An arginine on a loop, with a histidine right beside it, marked one end of the site I want to show you. The target was an ATP-dependent DNA ligase from an unclassified Mesorhizobium, possibly just one domain of it, and facing it was a minibinder of 67 residues. Every structure and outcome here was predicted by computation, and none was checked at the bench.

Here was the target: MDIIGVLREAGKPPMVLMADKGRYMGGAFVTFKADKRQALWDRVQGKVGAPPPKGMAKQKAEWLKPGLVGRVKFLKGEETLRHASLKDFREK

And here was the starting binder: SNIYFIREIVIEKDGKEIFLAVLEEDGKYFVYTFDGLDISIDSAKTKNEAIKEFKKIAKENGKEIED

Folding the sequences together gives this model.
């Protein structure tokens, strides 16, 4: 599943925004410990600067260039993520 | 840090699903909404304040939550 954006505000739980084959699925919480979380942010930093995807300009987020993917744990949902958490990430 | 879902509900209104929750992370409380497009996370001062806001949002979307 593609990581297309990041929601990060001081004092709030961080999230990655996920898409599957171009379809926006929603957000996944980043629950990593400090060192793995920083590793994720370092990869994110190199990809920040993409325009918002079509229809998503109202969502305030750091939008990412392609190439970052993640594995998401979530409860069974049909079209959108609800209880999702990011379990792993890599560059493609 | 772990995220705990203290309260949660899915509200279906006009063919649209809204996921609404009270979250806890590191002793801090938040109200989370996701309507299939927009995500909102708002801080609350206390657990009880978060639950109050949760009930308010649910009622605004046609769902009465028990005390």
């Amino acid at each position: 599943m593609d990581i297309i954006g990041v929601l990060r505000e001081a004092g709030k739980p961080p999230m990655v925004l996920m898409a599957d084959k171009g379809r926006y699925m929603g957000g996944a919480f980043v629950t990593f410990k400090a060192d793995k979380r920083q590793a994720l942010w370092d990869r994110v930093q190199g990809k920040v600067g993409a325009p918002p995807p079509k229809g998503m300009a109202k969502q305030k987020a750091e939008w990412l260039k392609p190439g970052l993917v993640g594995r998401v744990k979530f409860l069974k949902g049909e079209e959108t993520l609800r209880h999702a958490s990011l379990k792993d990430f890599r560059e493609k | 840090s772990n995220i705990y879902f203290i309260r949660e509900i899915v509200i279906e209104k006009d063919g649209k699903e809204i996921f609404l929750a009270v979250l806890e992370e590191d002793g801090k409380y938040f109200v989370y909404t996701f309507d299939g497009l927009d995500i909102s996370i708002d801080s609350a001062k206390t657990k009880n304040e978060a639950i109050k806001e949760f009930k308010k949002i649910a009622k605004e979307n046609g769902k009465e939550i028990e005390d």

That arginine was R82. The binder met it with V10, F19 and a salt bridge from E17, while E8 hydrogen-bonded to the neighbouring H83. In the middle of the site, the binder's I3, F5, L23 and Y32 gathered around the target's F29. Further along, the binder's E25 and F30 rested on the target loop around P13, and its I39 and I41 made backbone hydrogen bonds to the target's Q59 and K12. Each trial was built on, and compared with, the best design so far, which I'll call the reference.

The first trial, E17N, underperformed the starting design in silico by a large margin. The glutamate, on the binder's second strand, had paired with the target's R82, and with a shorter, neutral asparagine the binder could not be placed reliably. I would infer that the arginine needed an acidic partner.

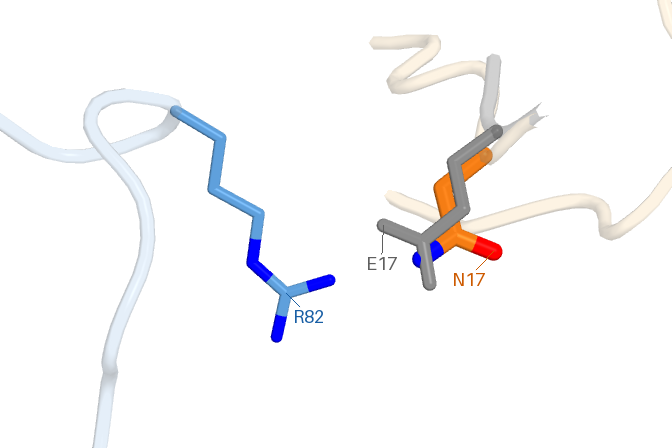
E17N beside the target's R82, with the old side chain in gray, the new one in orange and the target in blue. Each close-up shows one of several predicted models, with close polar atoms joined by dashes; the discussion ignores those that don't recur across predictions.

Next came I3D, which heavily underperformed in silico. This loop isoleucine had leaned on the target's F29 and T31, and the variant had no dependable binding arrangement. Burying a charge against an aromatic ring is usually costly, and that may have been the trouble.

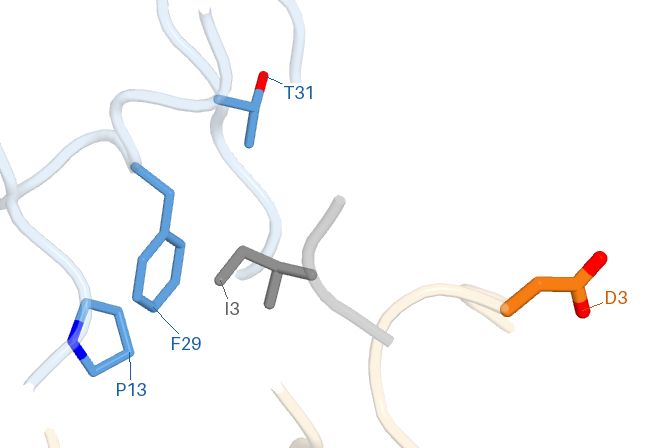
I3D, laid onto the earlier design's pose, with the target's P13, F29 and T31.

In the third trial, E25W outperformed the reference in silico. From the second strand, glutamate had reached only the target's P13, whereas tryptophan spread across G11, K12, P13 and P14. The binder's I41 also picked up P13. A broad aromatic face suits proline rings, which probably explained the gain. W25 was carried forward.

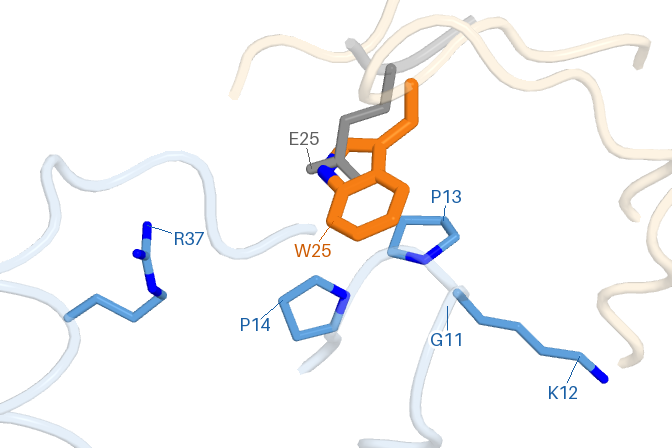
E25W with the target's G11, K12, P13, P14 and R37.

F19Y, on the same strand, outperformed that new reference in silico and was kept. Phenylalanine had touched the target's R82 and H83; tyrosine held only R82, while the binder's I3 regained the target's T31. A hydroxyl may have suited these polar surroundings, but the contacts offered no clear explanation.

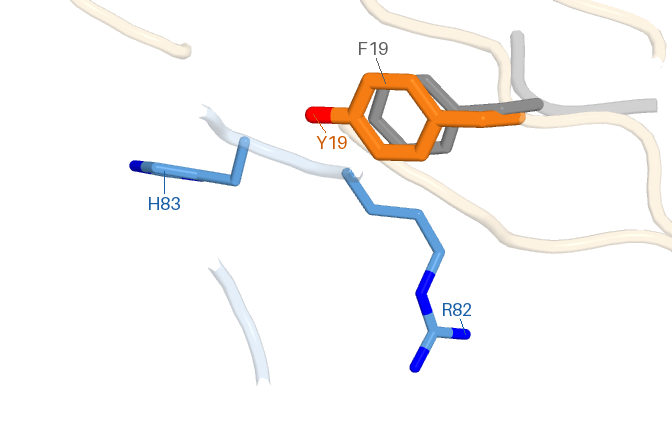
F19Y next to the target's R82 and H83.

With F34D, the design underperformed in silico. The ring, on the third strand, had covered the target's Y24, M25, G26 and T80. The small aspartate retained only T80, and the binder's I3 slipped off the target's T31. In this setting, apparently, nothing made up for the lost packing.

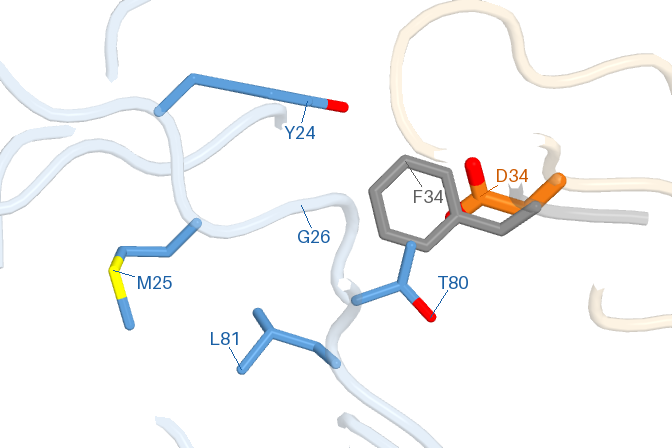
F34D among the target's Y24, M25, G26, T80 and L81.

The sixth trial, I65V, came out about level with the reference in silico. Neither side chain made lasting contact with the target from this loop, so trimming a methyl group presumably mattered little. Isoleucine stayed.

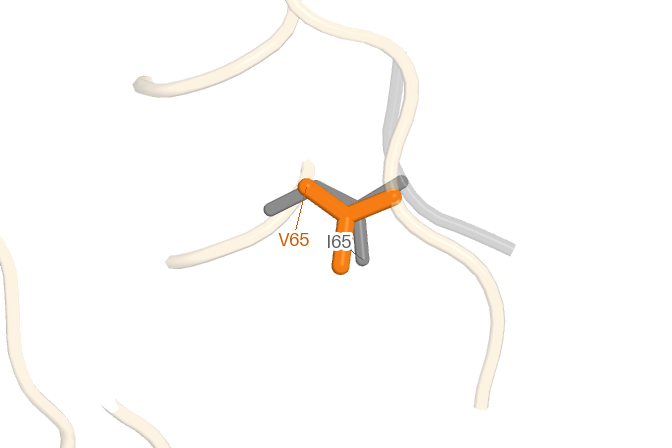
I65V, with no target residue near enough to be drawn.

Then E8K, V10G, F30Y and Y32I came together, and the combination underperformed badly in silico. On the first strand, K8 traded the hydrogen bond to the target's H83 for a salt bridge with E78, and glycine gave up valine's contact with R82. On the third, Y30 added a hydrogen bond to the target's G11 backbone, while I32 kept F29 but lost M15. Elsewhere, the binder's Y19 gained the target's H83, but its W25 lost G11. Thinner packing may have outweighed the new polar contacts, though no single change could be blamed.

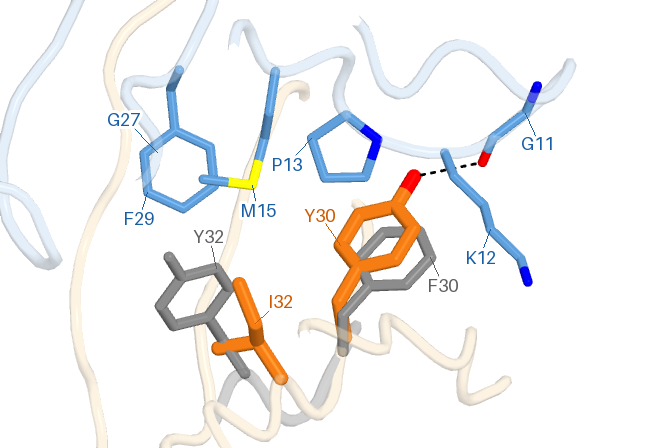
F30Y and Y32I with the target's G11, K12, P13, M15 and F29.

E8D, on its own, underperformed in silico. The shorter acid still hydrogen-bonded to the target's H83, no longer packed against it, and formed a salt bridge with R82. Meanwhile the binder's E17 left R82 for a hydrogen bond with T80, a target residue that the binder's F34 stopped touching. So the new bridge seems merely to have replaced an old one, at some cost in packing.

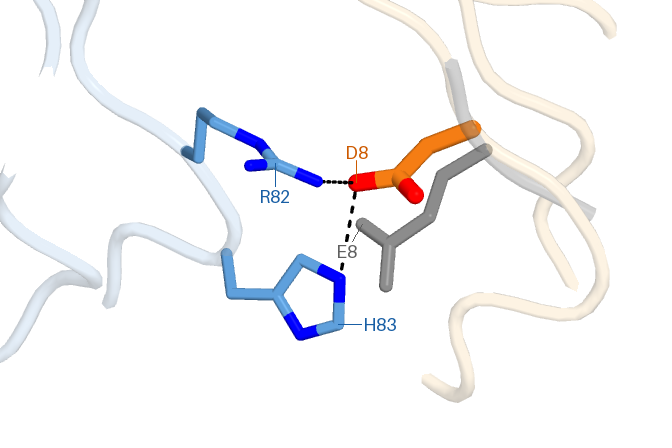
E8D facing the target's R82 and H83.

The ninth trial combined Y19Q, F34Q, G36I and L37I, and it underperformed by a wide margin in silico. Q19 stayed against the target's R82 and hydrogen-bonded to T80 and the L81 backbone. Q34 exchanged the ring's packing for hydrogen bonds to the target's backbone at G27 and L81. In the binder's loop, I36 reached the target's T80, while position 37 remained at the fringe. The bridge from the binder's E17 to R82 disappeared. That loss, or the removal of the rings, could have cost more than the hydrogen bonds returned.

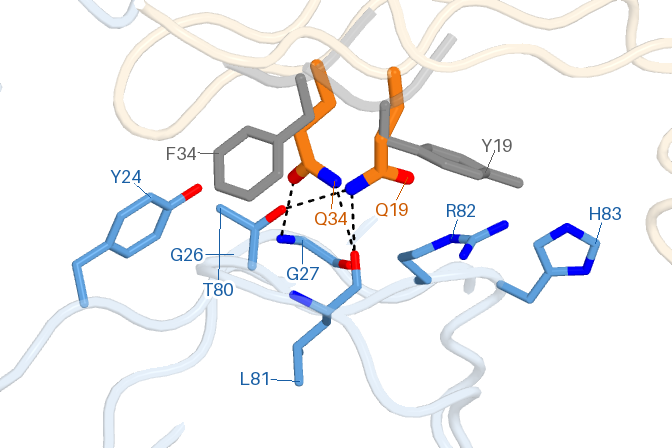
F34Q and Y19Q with the target's Y24, G27, T80, L81 and R82.

Y19F, W25L, Y32F and F34I, taken together, underperformed in silico. F19 recovered the target's H83, and F32 kept tyrosine's partners, M15 and F29. But L25 touched only P13 of the target's proline loop, and I34 left the patch around Y24 for R82. The binder's F5 also lost the target's F29. Undoing both earlier gains plausibly contributed, although this trial could not separate the effects.

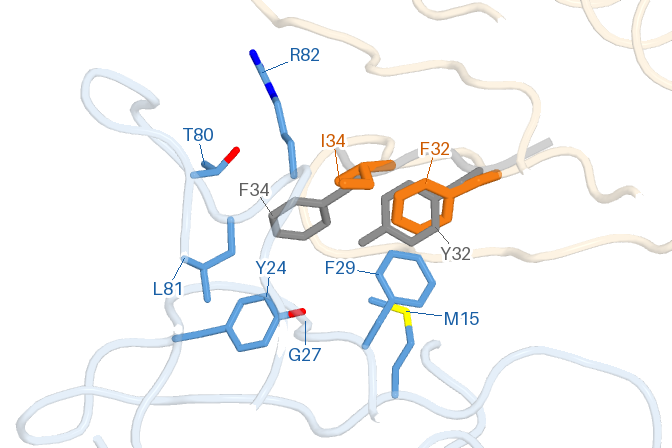
F34I and Y32F with the target's M15, Y24, F29, T80 and R82.

V10I roughly matched the reference in silico and was not adopted. Both residues lay against the target's R82, so the extra carbon apparently found nothing useful to do.

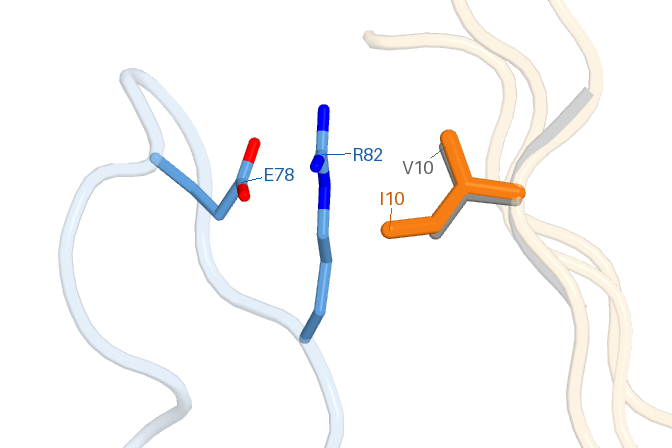
V10I near the target's E78 and R82.

In the twelfth trial, Y19L underperformed in silico. Leucine still touched the target's R82, but the binder's V10 no longer did. The binder's F34 also lost the target's M25, while its L37 gained M56. A flat ring may have supported the arginine better than a branched chain, though that would not explain tyrosine's edge over phenylalanine.

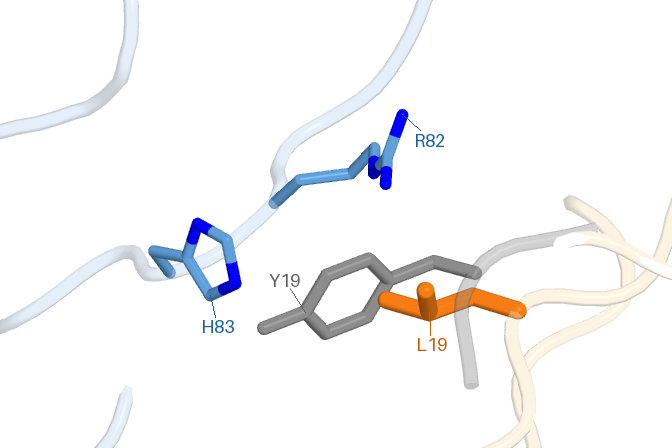
Y19L alongside the target's R82 and H83.

The next set was F5Y, K28E, Y32F and I39Y, which underperformed severely in silico. In the reference, F5 had sat against the target's F29 and H83, K28 had only grazed G11, and Y32 had covered M15 and F29. I39, on the fourth strand, had nestled against the target's L7 and M15. The variant's placement was too uncertain to read contacts from. Bulkier tyrosines might have crowded these nonpolar patches, but that is a guess.

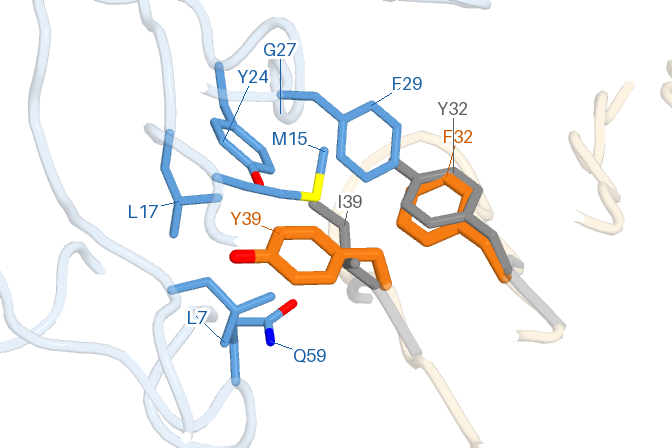
I39Y and Y32F, laid onto the earlier design's pose, with the target's L7, M15, L17, F29 and Q59.

Y32F alone performed about the same as the reference in silico. Either ring packed against the target's M15 and F29, so the hydroxyl appeared dispensable, and the previous setback probably involved the other changes. Tyrosine remained.

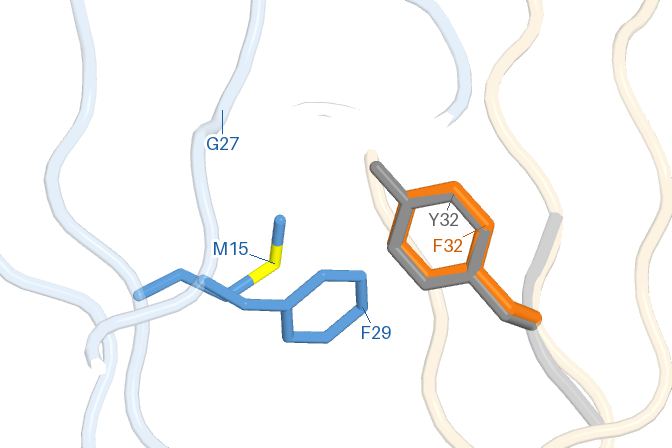
Y32F with the target's M15, G27 and F29.

The fifteenth trial brought together E8D, E17R, F34D and L37K, and it outperformed the reference in silico. D8 left the target's H83 to form a salt bridge with R82. Position 17, previously that arginine's partner, now bridged to the target's E79 and lay along E79 and T80, despite the like charge of its R23 nearby. D34 gave up the ring's broad coverage but touched and hydrogen-bonded to the target's Y24, while K37 only brushed the surface. The binder's V10 added the target's E78 and T80, and its Y19 found a hydrogen bond to the H83 backbone.

Remember that E8D and F34D had each underperformed alone. One reading is that D8 looked after R82 while R17 added a pairing of opposite polarity, but no variant isolated that. All four changes were carried forward.

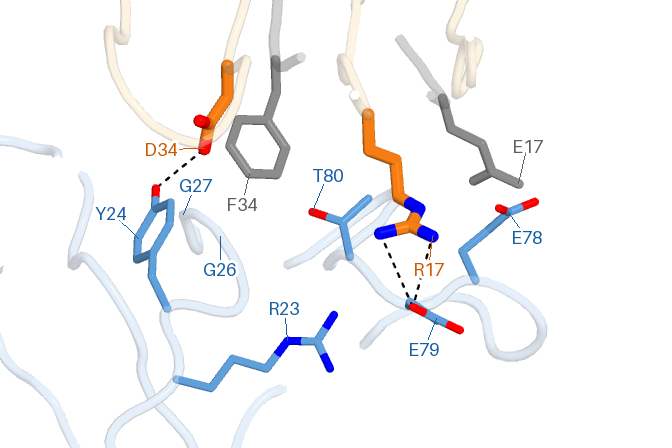
F34D and E17R with the target's R23, Y24, E78, E79 and T80.

Against this reference, F5S, R17E, Y19L and W25L greatly underperformed in silico, and no trustworthy complex emerged. The changes removed rings that had met the target's F29, R82 and proline loop, and put an acid where arginine had paired with its E79. Lost packing and charge repulsion were both plausible causes.

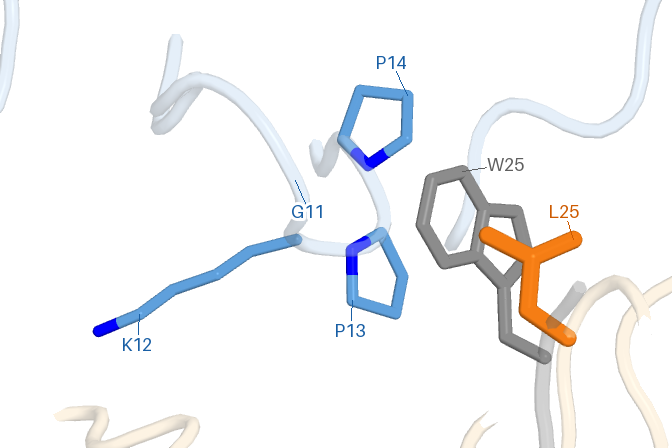
W25L with the target's G11, K12, P13 and P14.

D34G underperformed sharply in silico. Aspartate's hold on the target's Y24 vanished, and glycine made no stable contact in its place. The binder's D8, V10 and R17 also lost packing against the target's R82, E78 and T80, respectively, although contacts with its H83 and M15 returned. Glycine may have loosened the strand as well as removing a hydrogen bond.

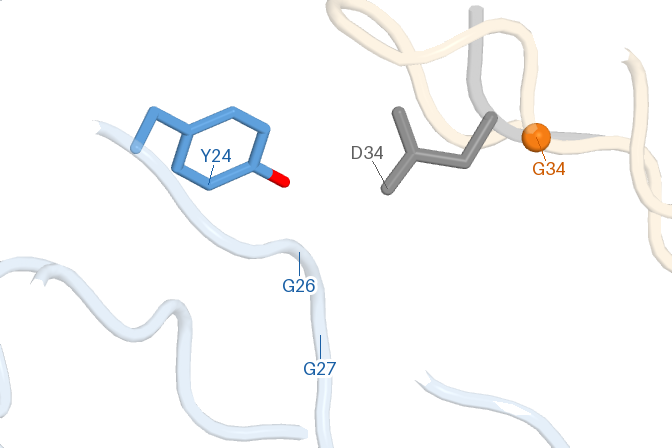
D34G near the target's Y24, G26 and G27.

So the best design was the one from the fifteenth trial, which far outperformed the start in silico and had a confidently predicted interface. It carried E8D, E17R, F19Y, E25W, F34D and L37K.

Its sequence was: SNIYFIRDIVIEKDGKRIYLAVLEWDGKYFVYTDDGKDISIDSAKTKNEAIKEFKKIAKENGKEIED

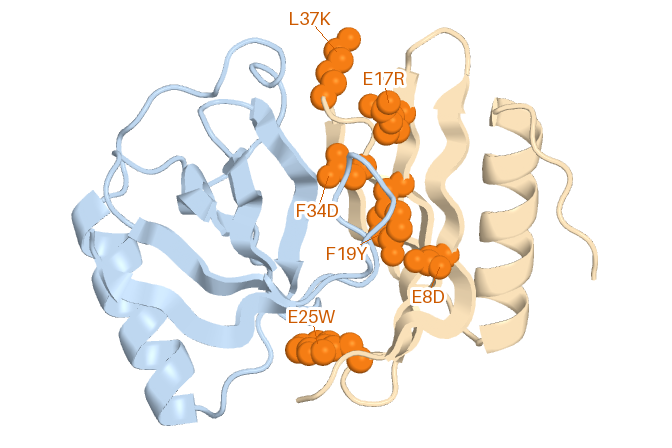
The whole final complex, with the target in pale blue, the binder in pale orange and the side chains that differ from the start as orange spheres.

What, then, did this target want from a binder? The predictions favored tryptophan at binder position 25, across the target's proline loop, and tyrosine at 19, against R82. They favored a nonpolar centre around the target's F29, supplied by the binder's I3, F5, L23 and a ring at 32, where tyrosine and phenylalanine served about equally. Position 10 accepted valine or isoleucine, and I39 and I41 kept their backbone hydrogen bonds, though neither was tested alone.

At the charged end, the predictions favored an acid for the target's R82, best supplied by aspartate at 8 in company with arginine at 17 for the target's E79 and aspartate at 34 for its Y24. They disfavored aspartate at 3, leucine at 19, glycine at 34, leaving R82 without an acidic partner, and stripping out several aromatic rings at once. And they favored the aspartates at 8 and 34 only as part of the larger set of changes, so judge each charge together with its neighbours.